The target, a bacterial ApeI dehydratase-like domain-containing protein, has the sequence: MWFLLLDLDQPAPDEIRAGVVVNGDSPWFDGHFPDSPILPGIAQLKMVADVIGKARHQSLWVKRLHRVKFKRIVKPGELLEIHVKGTDNQYSFRITHNAEDVCYGMMSLDGKRH

The starting design, a 77-residue minibinder, has the sequence: MKFFFFLYLLGKFKSRKDFVDFISENYSEPHAKVVEKLFKKYPTPEELFRFFSGKRMNQLPDEDLTNLFDLFEKMEQ

Co-folded model of the target and the binder:
Amino acid sequence: MWFLLLDLDQPAPDEIRAGVVVNGDSPWFDGHFPDSPILPGIAQLKMVADVIGKARHQSLWVKRLHRVKFKRIVKPGELLEIHVKGTDNQYSFRITHNAEDVCYGMMSLDGKRH
Amino acid sequence: MKFFFFLYLLGKFKSRKDFVDFISENYSEPHAKVVEKLFKKYPTPEELFRFFSGKRMNQLPDEDLTNLFDLFEKMEQ
Repeated sequence: MWFLLLDLDQPAPDEIRAGVVVNGDSPWFDGHFPDSPILPGIAQLKMVADVIGKARHQSLWVKRLHRVKFKRIVKPGELLEIHVKGTDNQYSFRITHNAEDVCYGMMSLDGKRH
Repeated sequence: MKFFFFLYLLGKFKSRKDFVDFISENYSEPHAKVVEKLFKKYPTPEELFRFFSGKRMNQLPDEDLTNLFDLFEKMEQ
């Protein structure tokens, strides 16, 4: 797994919470800004989908993204808290660092990759 | 890896237009259209990288963000 999953909890049937860290060694930090590595927004969305798939013990693919907002840059080693709510492959998600919003939105997932 | 592979593949083409044509031919027209929009708005590699790294991604309509994400998923081997 390309990120470190520190914990994973399902406090309710429609709720997933996870603590994650992306190490500085990750290829996602390679790019044209070697002095200021940043986790791309696409990677943040992939991380949310992977966390949901892990919690459900199922391979899942993103079918649709809605109302996604990126609030701040993510650097290597920052502890991220992921909070997901939803059922029937329809989820709202929120990523925070030190209780401040990093990224939030909605995604529809699918068990089939097309 | 997916983001780095996208940049690597882009560098193998003589022009951004040739890359957009490649995406249209090997993936889909919606994929190619979102890439073309990004190239027009962010003409330098540095600007394009900053788009992927920050709040500027908020400027994409939901459908374009979905298509961009789907393209990155499909380009992975």

The target site combines a hydrophobic patch (P40, I42, L45, L65, V68, F70) with the aromatic residues W28, F33 and W61, exposed backbone groups, and basic residues such as K46. All structures and outcomes here are computed rather than measured, so every effect on binding is a prediction. Replacements are always in the binder, and target residues are labelled as such.

The first candidate is R50→E/F52→Y/L68→A/E73→N. Initially, F52 and L68 rest against target I42, F52 shares a backbone hydrogen bond with target G41, and E73 pairs with target K46. Predicted affinity is much lower. The binder shifts, and neither Y52 nor A68 keeps a stable contact, suggesting that lost hydrophobic packing contributes.

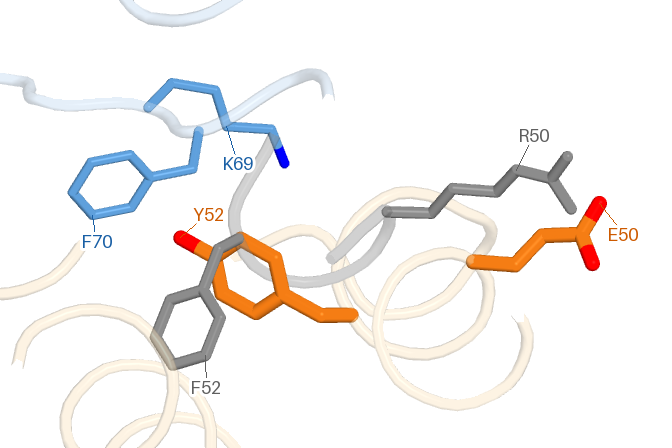
F52→Y and R50→E near target K69 and F70, with the old binder superposed on the new pose (old side chains gray, new orange, target blue). In every panel, a dashed line is a polar contact in that particular model; only those that persist from model to model count as bonds in the text.

K2→Y/K55→P/P61→D/E73→Q also begins from the starting design, where K2 touches target W28 near target K46, K55 meets target K71, and E73 forms its salt bridge. This candidate comes out ahead in the prediction and becomes the running best. Y2 retains target W28, P55 meets target R72, and Q73 contacts target W61 and hydrogen-bonds to the backbone of target V62. Removing lysines beside a basic surface may relieve repulsion.

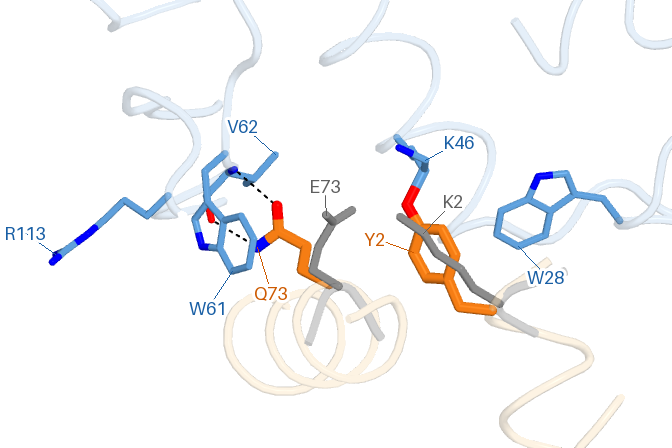
E73→Q and K2→Y with target W28, K46, W61 and V62.

F49→T/F52→V/T66→I/F72→L replaces rings lying against target F33 and I42, plus a threonine bonded to the backbone of target L65. The calculation strongly disfavors it. All four positions still touch the target, but the smaller side chains probably fill the rings' space poorly, and I66 cannot supply threonine's hydrogen bond.

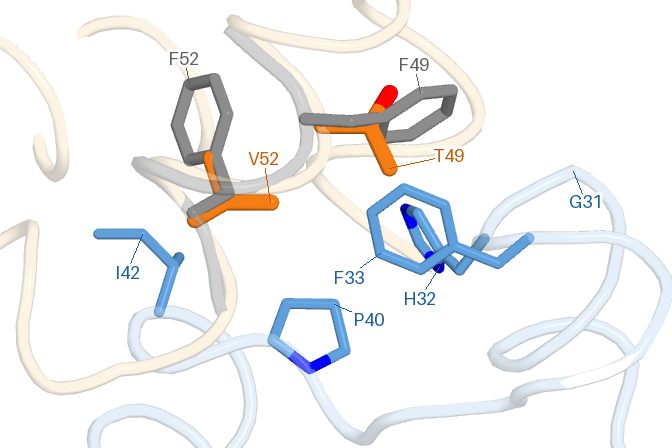
F52→V and F49→T with target H32, F33, P40 and I42.

In S53→N/M57→F/N58→E/K74→Y, the outgoing residues contact target I38, I42, F70 and W61, respectively. The candidate falls far behind in the prediction. Y74 gains contacts, but the bonds from positions 58 and 52 to the backbones of target F70 and G41 disappear, plausibly loosening the interface.

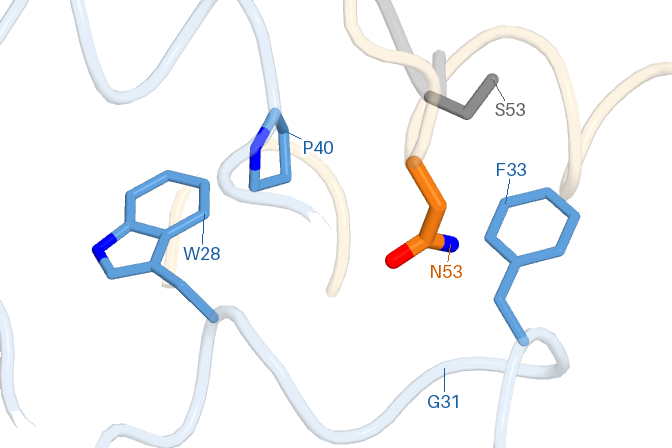
S53→N near target F33 and P40, with the old binder superposed on the new pose.

F52→L/D62→I/D70→F/Q73→M alters the F52 ring on target I42, along with D62 and Q73, which bond to the backbones of target R67 and V62. It is predicted to be very harmful. I62 and F70 find new packing, which apparently cannot offset losing those bonds and some coverage of target I42.

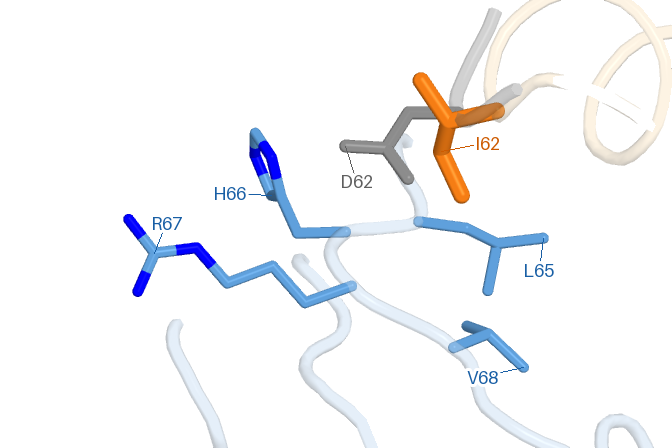
D62→I with target L65, H66, R67 and V68.

F49→L/L65→I/T66→I/Q73→S changes a contact with target F33, the leucine nestled among target L45, L65 and V68, and two partners of the target backbone. Predicted affinity drops sharply. I65 reaches only target L65, and the bonds to target L65 and V62 vanish; either loss could matter.

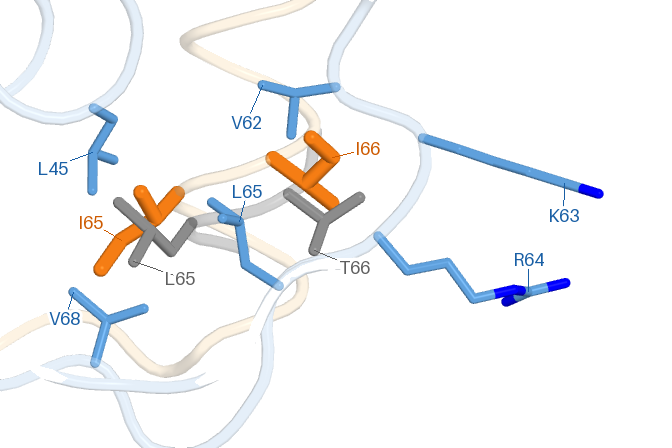
T66→I and L65→I with target L45, K63, L65 and V68.

Next comes F3→L/F5→D/F49→Y/R50→E. F3 touches target W28 and P40, F49 touches target F33, and F5 and R50 have no lasting partner. Favored by the calculation, this candidate becomes the running best. L3 keeps target P40, Y49 keeps target F33, and E50 grazes the same ring. These contacts do not explain the gain, though added negative charge may suit the basic site.

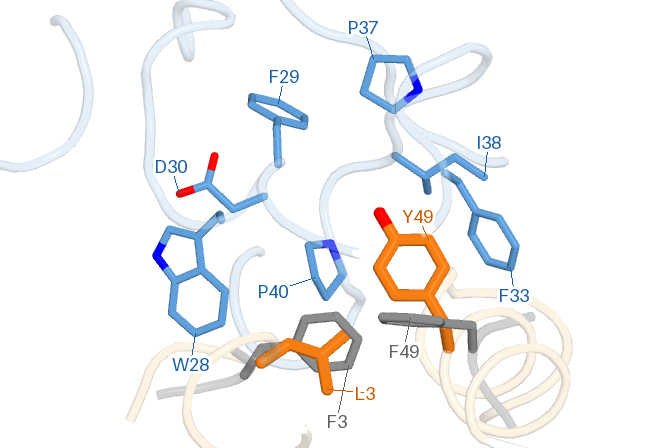
F49→Y and F3→L with target W28, F33 and P40.

Y2→I/G54→Y/N58→Y/D62→Q replaces a tyrosine on target P27 and W28, a loop glycine, and the partners of the target F70 and R67 backbones. It is heavily disfavored by the calculation. No reliable binding arrangement emerges, so disrupted hydrogen bonding is only a possible cause.

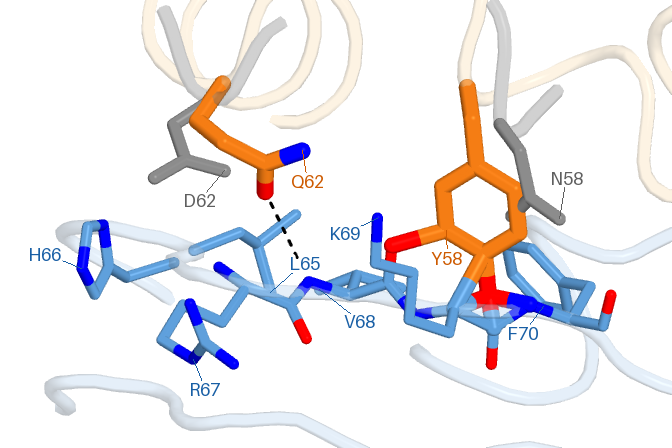
D62→Q and N58→Y with target H66, R67, K69 and F70.

M57→F/D62→Q/L65→P/F72→A involves two residues covering target I42, the aspartate at target R67 and the leucine against target L45. Predicted affinity is far lower, and the binder's placement is uncertain. Proline may distort the helix that carries much of the interface.

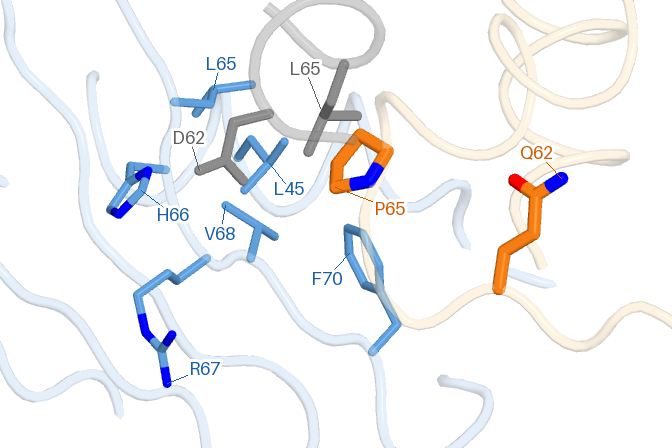
L65→P and D62→Q with target L45, L65, R67 and V68.

In P45→H/Y49→L/P55→V/Q73→E, the old residues meet target H32, F33, R72 and V62, respectively. The set is predicted to be harmless but offers no clear gain, so the running best stays. L49 engages target H32 and F33, and E73 regains the salt bridge to target K46, perhaps balancing diminished contacts at positions 45 and 55.

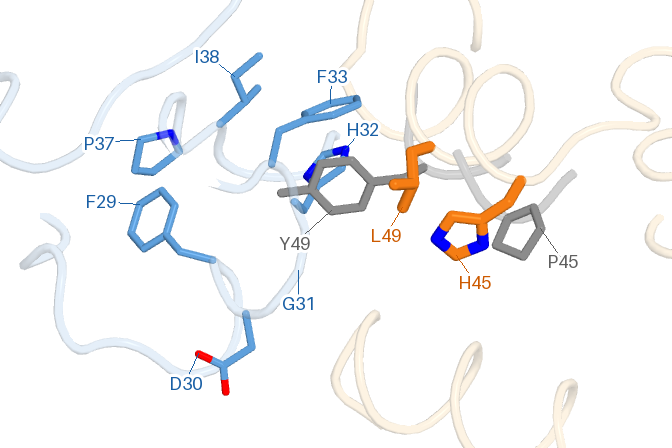
Y49→L and P45→H with target H32 and F33.

Y49→H/F52→L/Q73→R/Q77→Y alters contacts with target F33, I42, V62 and, marginally, W61. It comes out far behind in the prediction. L52 keeps its backbone bond but leaves target I42, while R73 loses the bond to target V62. Reduced packing and added positive charge are both plausible causes.

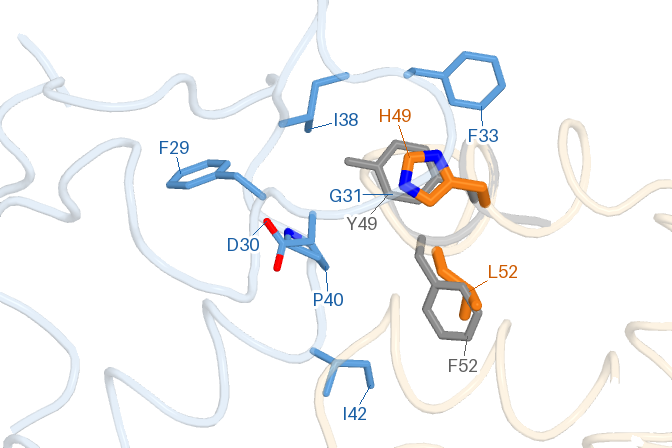
Y49→H and F52→L with target F33, P40 and I42.

P45→L/Y49→K/L68→E/Q77→K replaces residues that lean on target H32, F33 and I42 or brush target W61. The predicted harm is large. None of the new residues holds a contact, and Y2 and L3 lose theirs. Charged side chains probably suit these nonpolar surfaces poorly.

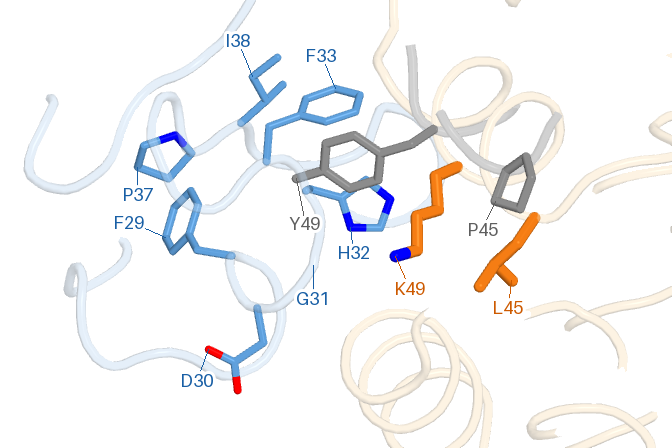
Y49→K and P45→L with target H32, F33 and I38.

With M1→K/E46→D/M57→E/T66→V, the main contacts involved are E46 with target F33, M57 with target G41, I42 and F70, and T66 with target L65. Predicted affinity is much lower. E57 bonds to the backbones of target G41 and I42, but F52 loses its own bond there, and burying a carboxylate is likely costly.

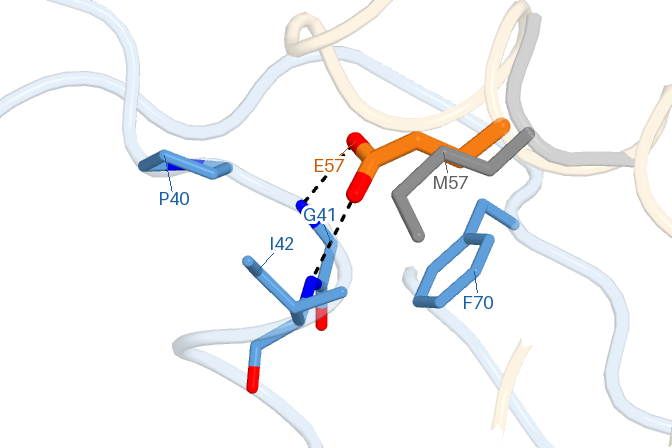
M57→E with target P40, G41, I42 and F70.

L3→W/L65→Q/L68→A/K74→M changes residues touching target P40, L45, I42 and W61, respectively. The calculation strongly disfavors the combination. W3 adds target W28, but Q65 only skims the patch and A68 falls short of it, again pointing to lost hydrophobic packing.

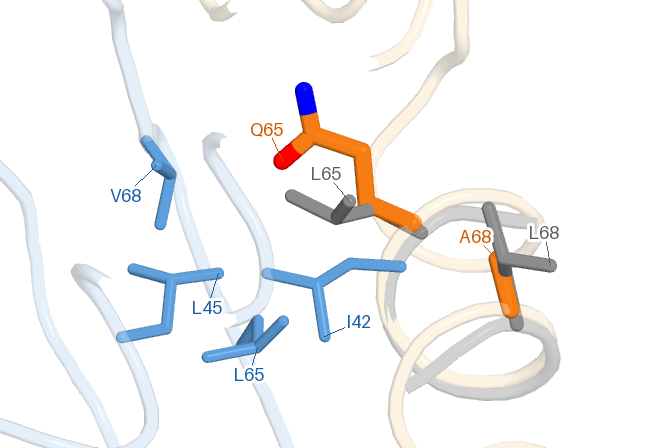
L65→Q and L68→A with target I42, L45, L65 and V68.

Before F4→L/E46→D/G54→P/D70→L, F4 meets target D30 and E46 meets target F33, while G54 and D70 make only glancing contacts. Predicted affinity is lower. P54 and L70 both gain packing, yet D46, S53 and P55 lose contacts, possibly in part because proline reshapes the binder's loop.

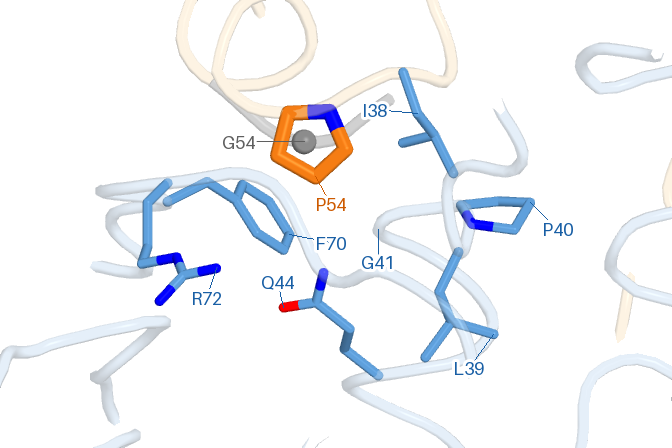
G54→P with target P40, G41, F70 and R72.

L3→F/F4→A/L7→F/L65→F changes contacts with target P40 and D30, a faint one with target H32, and the leucine in the hydrophobic patch. This candidate comes out behind in the prediction. F3 adds target W28 and F65 adds target F70, so the contacts offer no clear explanation.

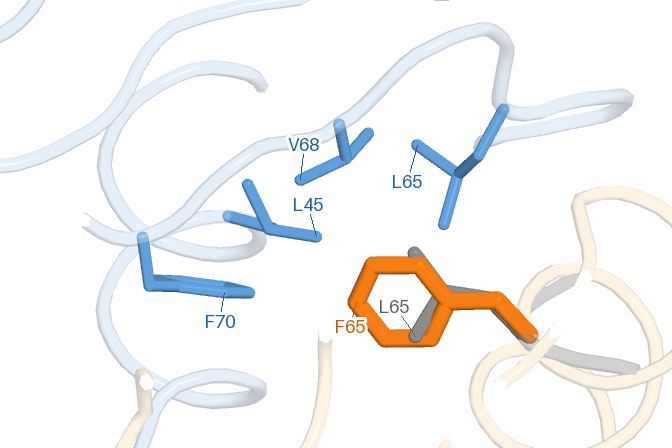
L65→F with target L45, L65, V68 and F70.

S53→H/L65→K/F69→Q/D70→M includes the serine on target I38 and two side chains sharing target L45 and L65. It is predicted to be very harmful, and the binder cannot be placed reliably. Polar residues at 65 and 69 presumably mismatch the patch.

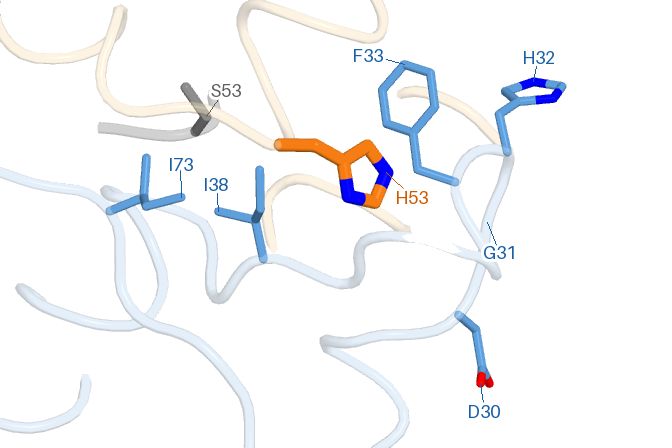
S53→H near target F33, I38 and I73, superposed on the earlier design's pose.

E50→F/P55→M/D62→L/L65→K replaces residues that graze target F33 and contact target R72, R67 and L45. Predicted affinity is far lower, with no dependable model of the complex. Placing a charge at 65 while removing the hydrogen-bonding group at 62 may be responsible.

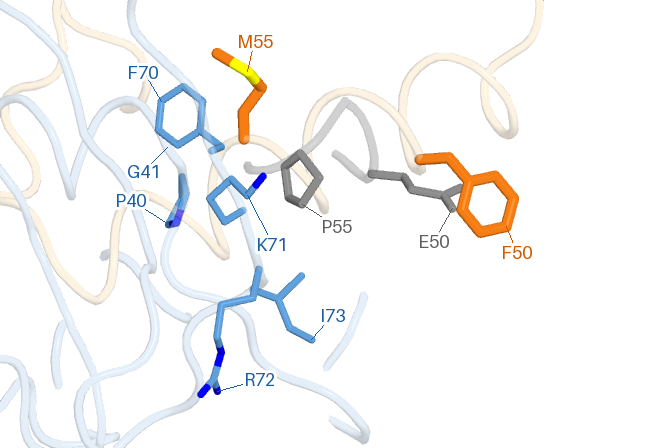
P55→M and E50→F near target F70, K71 and R72, superposed on the earlier design's pose.

The overall best design carries K2→Y/K55→P/P61→D/E73→Q and F3→L/F5→D/F49→Y/R50→E. Its interface is confidently modelled, and its predicted affinity is much higher than that of the starting design. Its sequence is: MYLFDFLYLLGKFKSRKDFVDFISENYSEPHAKVVEKLFKKYPTPEELYEFFSGPRMNQLDDEDLTNLFDLFQKMEQ

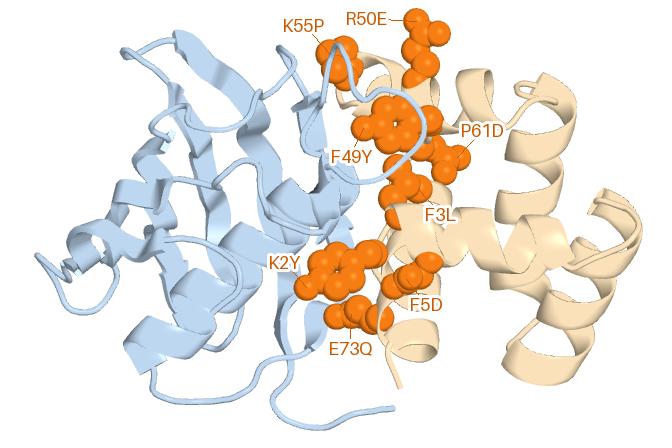
The final complex, with the target pale blue, the binder pale orange and altered side chains as orange spheres.

Because replacements always come in groups, preferences at single positions remain inferences. The predictions favor a binder that covers the patch around target I42 and L45 with nonpolar side chains: F52, M57, L65, L68, F69 and F72. Around these, they favor polar N58, D62 and T66, which hydrogen-bond to the target backbone, and an intact backbone bond from F52 to target G41.

The edges appear more permissive, with tyrosine or leucine at binder position 49, glutamine or glutamate at 73, and a possible benefit from fewer basic residues. The calculation disfavors candidates that shrink the central hydrophobic side chains, make them polar or charged, or trade the surrounding hydrogen bonds for extra nonpolar contact.